# Substitutions in a nanobody against an SCP2 domain protein

The target was an SCP2 domain-containing protein from a Chloroflexota bacterium: MAIPFPSEAWAKALKDVLNNDAEYAQIARNWEGDFVFAIEPDGSLARPVYMYLNLWHGQCLEAMELADPAEKKAAFTLAAPLSVMVRIVQGKLDAMQAMMTRQLKVSGSMVYMMKNVPTVLKFVKCTQKVESEFPVDSGQ

The starting binder was a 113-residue nanobody: QVQLVESGGGLVQPGRSLRLSCAASGYTEDIVMMAWYRQAPGKQRELVASILIVGRTAYADSVKGRFTISRDNGKNTVYLQMNSLKPEDTAVYYCNVDQSDYWGQGTQVTVSS

Structure prediction before any mutation:
């Protein structure tokens, strides 16, 4: 039922959400650029997790976990500690604020991202539709 | 070719206000995002506030409610209204365009009783 975040299963579930969301298809119809999401350890995550999503013209063409982020020369890399990524997916941190304040670090054209705010925000709303199980700090 | 010129810094007592400005010149395309950073002695440069060409703003938690960023798109100028200044706001303040690696000279703000 709930899908562990972050994981390859989670990335594939997000691909299904995106490809079945008619509003995303319309808003993102001109979007060109694939992503690596680099999730940095800051708690229960022992090592970084890299999720790849190939976003193109209102569709997600590929979704996978990468062992080595260099496997894909993606147009964008979005990097943040696990806690920041979790708060964004939970809707507790506005993704635009996180990018504008560098809590979420963007490699690639920030100008392109900022000219496409509706697409960015709709993508984030789609992440919030995935029934997610978030890690907890086992050292509490 | 491109230039960033910060101004408006000074020495003020705690609780007072300053208004910083930064003029960006030499840019041939619209500047999508303008921002203020600050660097205190011995510390890394940190974001203070940013503003998009469409007016959307974002603030560091340490300055929310005290600082207001604004911009004049016709002049490619960004402003920072700093109210209720505290000694921990003491730093050199720099503006930045589109999160580039280019930095001007900055303007010193010193908050001391």
């Amino acid at each position: 039922m709930a899908i562990p975040f972050p994981s390859e299963a989670w990335a594939k579930a997000l691909k299904d959400v995106l490809n079945n969301d008619a509003e995303y298809a319309q808003i993102a119809r001109n979007w060109e650029g694939d992503f690596v999401f680099a999730i940095e350890p800051d708690g229960s995550l022992a090592r970084p997790v890299y999720m790849y999503l190939n976003l193109w013209h209102g569709q997600c063409l590929e979704a996978m976990e990468l062992a080595d982020p260099a496997e894909k020369k993606a147009a964008f890399t979005l990097a943040a500690p696990l806690s920041v990524m979790v708060r964004i997916v939970q809707g507790k941190l506005d993704a635009m604020q996180a990018m504008m304040t560098r809590q979420l670090k963007v490699s690639g054209s920030m100008v392109y991202m900022m000219k496409n705010v509706p697409t960015v925000l709709k993508f984030v709303k789609c992440t919030q539709k995935v029934e997610s199980e978030f890690p907890v700090d086992s050292g509490q | 070719q491109v230039q960033l010129v910060e101004s408006g810094g000074g020495l003020v007592q705690p609780g007072r206000s300053l208004r910083l400005s930064c003029a960006a010149s030499g840019y041939t395309e619209d500047i999508v995002m303008m921002a203020w950073y600050r660097q205190a002695p011995g510390k890394q440069r940190e974001l203070v506030a940013s503003i998009l060409i469409v007016g959307r703003t974002a603030y560091a938690d340490s300055v929310k409610g005290r600082f207001t960023i604004s911009r004049d798109n016709g002049k490619n100028t960004v402003y920072l209204q700093m109210n209720s200044l505290k000694p921990e706001d003491t730093a050199v303040y720099y503006c930045n365009v589109d999160q580039s690696d280019y930095w001007g000279q900055g303007t010193q703000v010193t908050v001391s009783s």

The site was a largely helical, methionine-rich surface. The binder's CDR2 loop gathered Ser50, Leu52, Arg56 and Ala58 around target Met100. In CDR1, Val32 lay against target Val111 and Met114, while Gln99 in CDR3 hydrogen-bonded to target Arg102. Numbering is sequential along each chain and follows no antibody scheme.

All structures and binding effects here were computed, and only experiments could confirm them.

## R56L/Q99G

Binder Arg56 formed a salt bridge with target Asp94 and lay against Met96 and Met100, while binder Gln99 bonded to target Arg102. The variant's predicted affinity came out behind that of the starting design, the first incumbent. It had no reliable pose, and either lost polar contact could have been responsible.

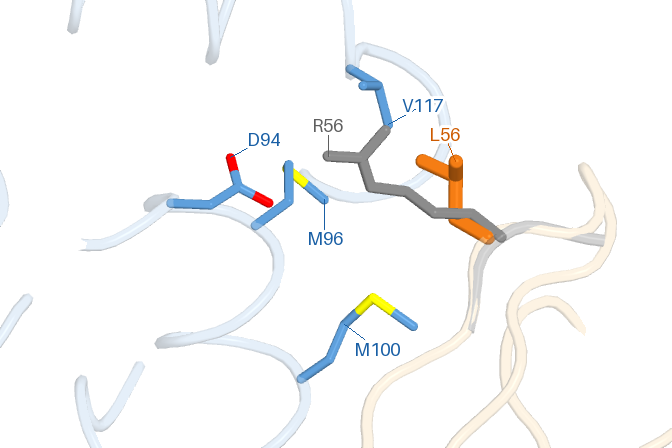
R56L overlaid on the earlier pose near target Asp94, Met96 and Met100, with the old side chain gray, the new orange and target residues blue. In every panel, a dashed line is a polar contact in that particular model; the text follows the consensus of the predictions, so the two can differ.

## M33I

Met33 in CDR1 grazed target Met100 and Met110. Isoleucine neither helped nor hurt modelled binding appreciably, so the incumbent stayed. The branched side chain made the same light contacts, suggesting that either hydrophobic residue fitted.

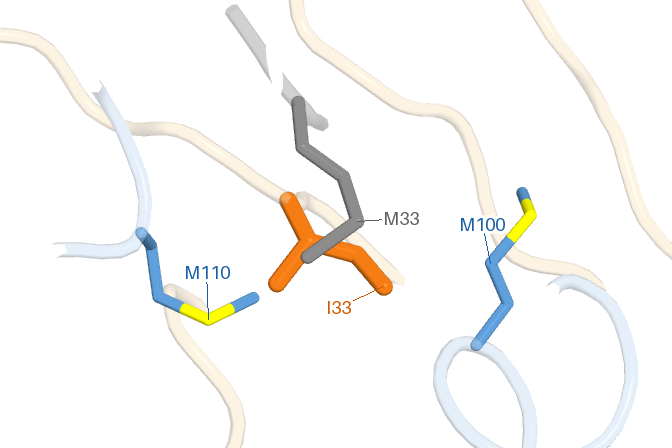
M33I beside target Met100 and Met110.

## D30E/S50T

Binder Asp30 had no steady partner, while Ser50 rested on target Met100 and hydrogen-bonded to its backbone. Per the model, the pair probably boosted affinity, and it became the incumbent. Thr50 kept the packing without the bond, and the longer Glu30 just reached target Lys115. Charge attraction or threonine's extra methyl group may have helped.

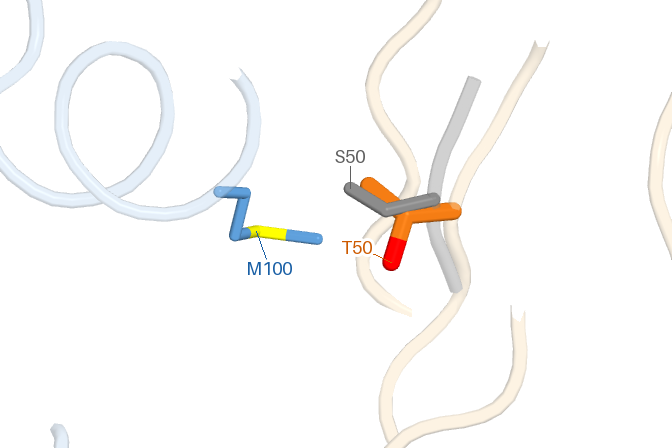
S50T beside target Met100.

## Q99F

In this incumbent, binder Gln99 lay against target Met110. Calculations indicated that phenylalanine strongly disfavored complex formation. No dependable pose emerged; the rigid ring may have been too bulky, and it lacked glutamine's hydrogen-bonding groups.

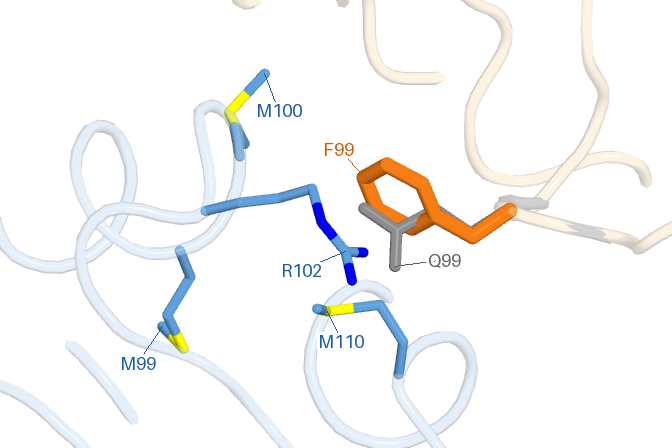
Q99F overlaid on the earlier pose near target Met99, Arg102 and Met110.

## L52R/A58I

Binder Leu52 contacted target Met100 and Met114, and binder Ala58 also met Met100. All told, the variant was predicted to bind far more weakly. Its placement was uncertain, but a charge among methionines and crowding at position 58 were both plausible causes.

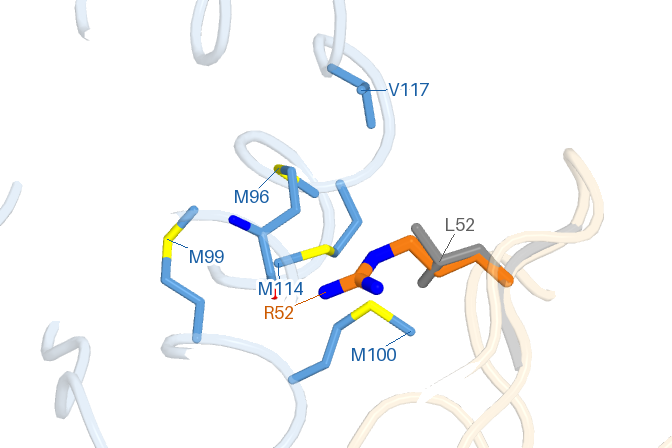
L52R overlaid on the earlier pose near target Met96, Met100 and Met114.

## L52I/T57F

Binder Leu52 spanned target Met100 and Met114, whereas Thr57 only brushed Met100. On evaluation, this variant was expected to bind about as strongly as the incumbent, which was retained. Both new residues kept those contacts, and binder Val32 and Val54 gained packing against target Met110 and Val117, respectively. Isoleucine apparently preserved the aliphatic fit, but extra contacts brought no clear advantage.

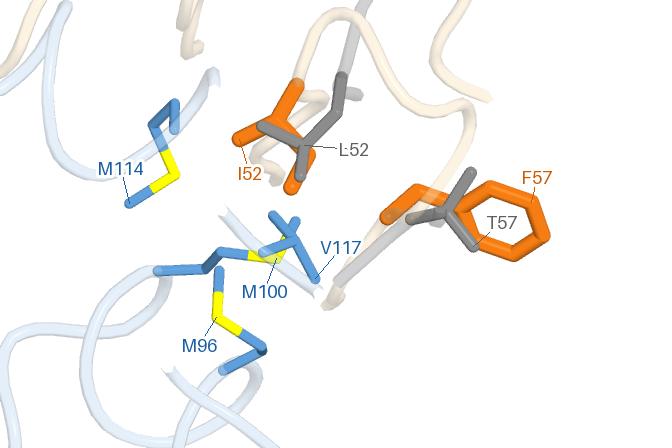
L52I/T57F near target Met100, Met114 and Val117.

## L52N/R56N

Binder Leu52 and Arg56 together covered target Met96, Met100 and Met114, with the arginine also pairing with Asp94. Computed affinity came out far behind the incumbent's. No trustworthy pose was found, and two short amides probably made a poor cover for this nonpolar surface.

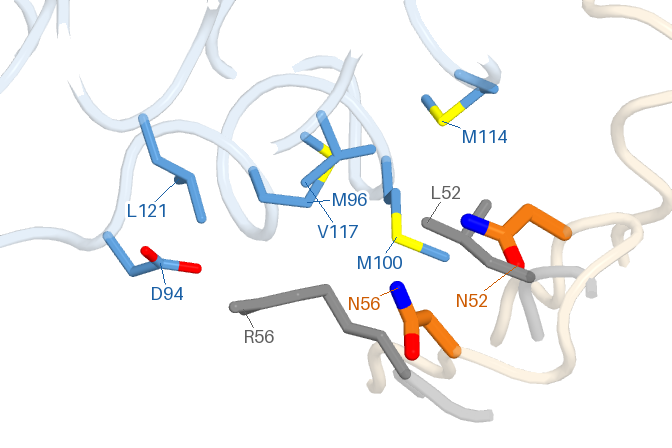
L52N/R56N near target Asp94, Met96, Met100 and Met114.

## M33Q/L52E

Binder Met33 now rested against target Met110 and Met114, and binder Leu52 against Met100 and Met114. The substitutions badly hurt modelled binding. The pose was unresolved, but both put polar groups against methionines, which offer little to replace lost water.

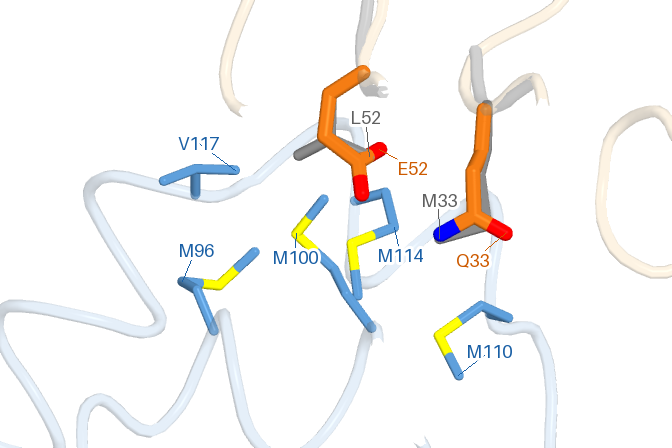
M33Q/L52E overlaid on the earlier pose near target Met100, Met110 and Met114.

## R56L

Binder Arg56 still paired with target Asp94 and lay along Met96 and Met100. Per the model, leucine probably raised affinity, and it was carried forward. Leu56 gave up the salt bridge but kept both methionine contacts, and binder Thr57 gained a backbone hydrogen bond to target Gln97.

Nonpolar packing seemed to matter more here than charge. This also cast suspicion on Q99G in the first variant, although the backgrounds differed.

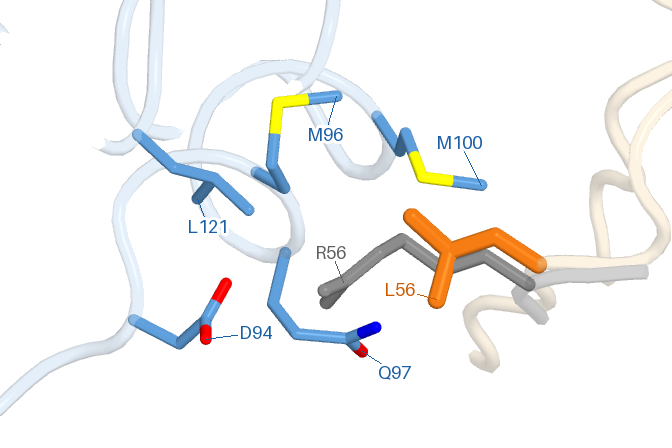
R56L near target Asp94, Met96, Gln97 and Met100.

## A58S/Q99R

Binder Ala58 sat against target Met100, and binder Gln99 against target Met110. Calculations indicated that the pair heavily disfavored the complex. No reliable pose resulted. Arginine might have been repelled by target Arg102, or serine's hydroxyl might have suited the methionine poorly.

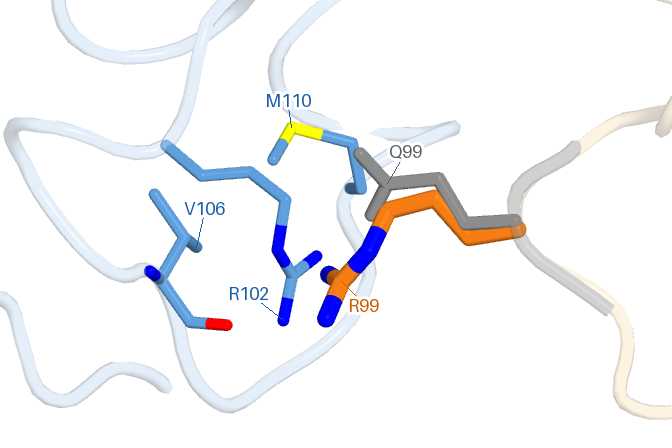
Q99R overlaid on the earlier pose near target Arg102, Val106 and Met110.

## T50V/L52P

Binder Thr50 and Leu52 both touched target Met100, with the leucine also reaching Met114. Overall, predicted binding was much weaker. The variant could not be placed with confidence. Proline may have distorted CDR2, though valine also removed a hydroxyl.

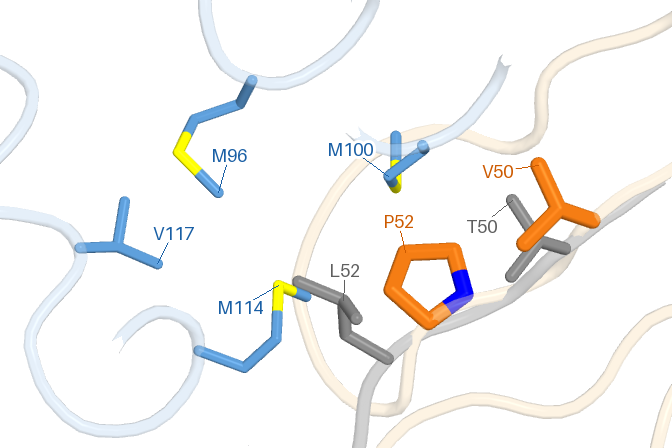
T50V/L52P near target Met96, Met100 and Met114.

## L52F/Y59Q

Binder Leu52 lay across target Met100 and Met114, while binder Tyr59 skimmed target Thr101. This variant was expected to bind far more weakly than the incumbent. Its geometry remained uncertain. Phenylalanine, although hydrophobic, may have been too large, but losing the tyrosine could also have mattered.

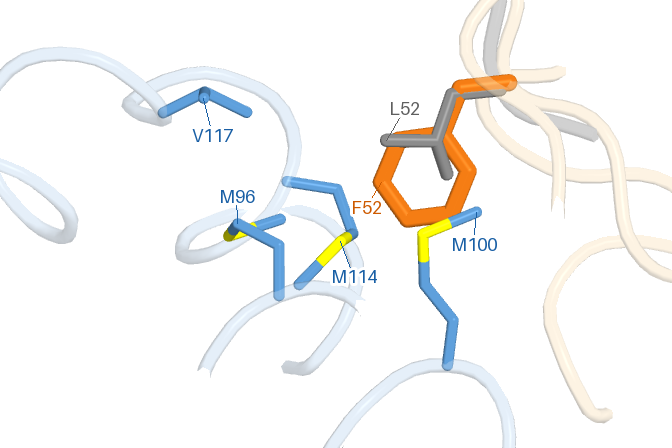
L52F overlaid on the earlier pose near target Met100 and Met114.

## T50S/D98N

Binder Thr50 contacted target Met100, and Asp98 in CDR3 contacted target Val111. Predicted affinity came out ahead, making this the incumbent. The restored Ser50 regained its hydrogen bond to the Met100 backbone, while Asn98 lightly touched target Met110 and Val111.

Elsewhere, binder Glu30 formed a salt bridge with target Lys115, binder Gln99 bonded to the backbone of target Met99, and binder Val32 traded target Lys115 for Met110. Removing a charge near nonpolar residues may have let the interface settle, but neither substitution was tested alone.

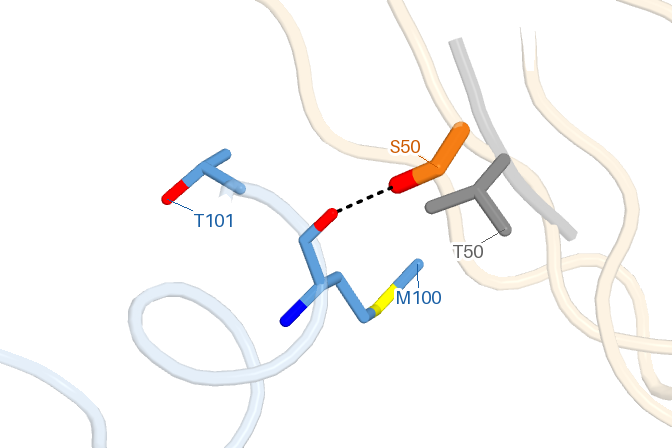
T50S beside target Met100 and Thr101.

## L52R/T57L

Binder Leu52 still met target Met100 and Met114, and binder Thr57 made a backbone hydrogen bond to target Gln97. The pair sharply hurt computed binding. No convincing pose remained. Since position 57 had accepted phenylalanine earlier, the charge at 52 was the likelier cause.

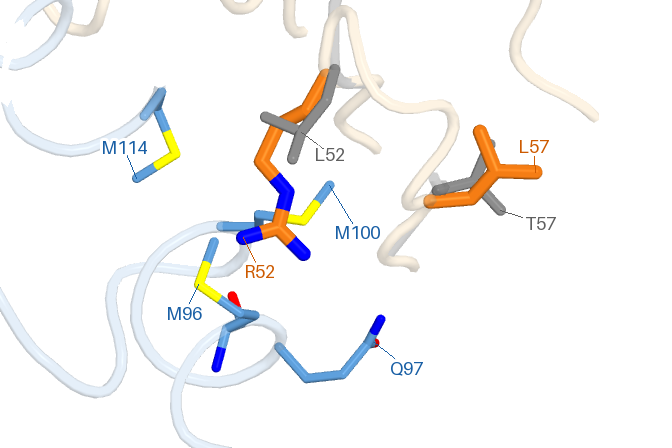
L52R/T57L overlaid on the earlier pose near target Gln97, Met100 and Met114.

## V54T/Y59F

Neither Val54 nor Tyr59, both in CDR2, steadily touched the target in this incumbent. Per the model, the pair probably boosted affinity, and both were kept. Thr54 found no steady partner and Phe59 only grazed target Thr101, so the contacts did not explain the gain.

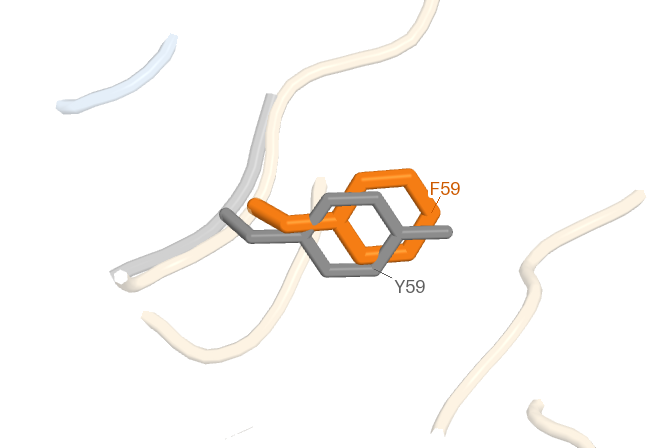
Y59F, with no target residue close enough to be drawn.

## V32I/N98S

Binder Val32 nestled among target Met110, Val111 and Met114, and binder Asn98 now rested on Met110. Calculations indicated that the substitutions strongly disfavored association. The pose was unreliable; isoleucine may have overfilled a snug space, or serine may have fallen short of the methionine.

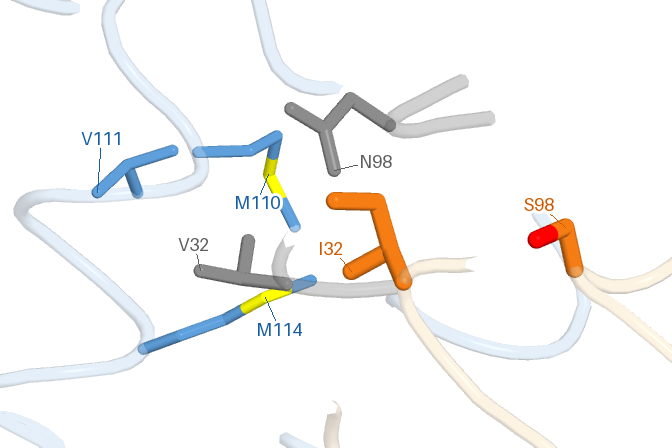
V32I/N98S near target Met110, Val111 and Met114.

## E29D/A58T

Binder Glu29 brushed target Val111, while binder Ala58 sat against target Met100. All told, the variant was predicted to bind much more weakly. It lacked a dependable pose. Every enlargement of Ala58 had accompanied a large loss, suggesting limited room, although none was tested alone.

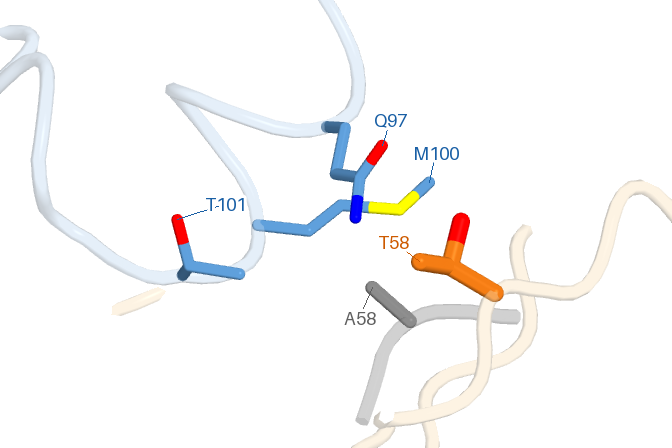
A58T near target Gln97, Met100 and Thr101.

## I51V/N98V

Binder Ile51 made marginal contact with target Met100, and binder Asn98 lay against target Met110. On evaluation, expected binding was far weaker than the incumbent's. No clear pose emerged. Branching at 98 might have disturbed CDR3, or shortening Ile51 might have loosened the support beneath CDR2.

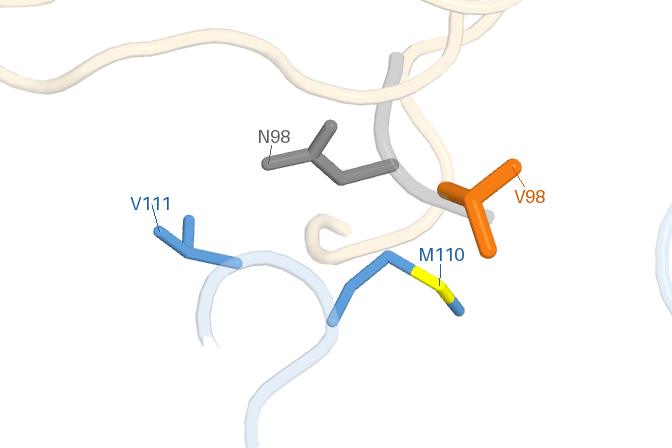
N98V overlaid on the earlier pose near target Met110 and Val111.

## What this target wants from a binder

The best design carried D30E/V54T/R56L/Y59F/D98N and was predicted to bind far better than the start: QVQLVESGGGLVQPGRSLRLSCAASGYTEEIVMMAWYRQAPGKQRELVASILITGLTAFADSVKGRFTISRDNGKNTVYLQMNSLKPEDTAVYYCNVNQSDYWGQGTQVTVSS

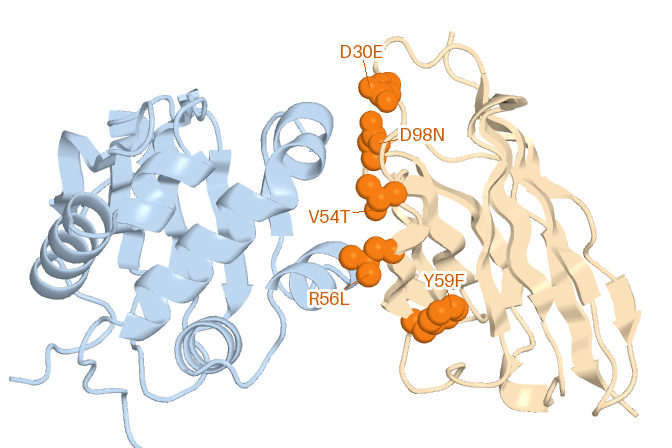
The final complex, with the target pale blue, the binder pale orange and side chains that differ from the start as orange spheres.

The predictions favored a closely fitted nonpolar cover for target Met100 and Met114. In the binder, that meant leucine or isoleucine at 52, leucine over arginine at 56 and a small alanine at 58. Binder Val32 and a hydrophobic residue at 33 extended the cover toward target Met110 and Val111.

Polar contacts surrounded this patch in the confidently modelled final interface. Binder Ser50 bonded to the backbone of target Met100, binder Thr57 to target Gln97, and binder Gln99 to target Arg102 and the Met99 backbone. Binder Glu30 paired with target Lys115, and the neutral Asn98 of CDR3 rested on target Met110. Framework residues Tyr37 and Leu47 added packing against target Arg102 and Thr101, respectively.

The predictions most directly disfavored phenylalanine at binder position 99. With less certainty, because the substitutions came in pairs, they also argued against glycine or arginine there, against charged, polar, aromatic or proline residues at 52, against larger side chains at 32 or 58, and against serine or valine at 98.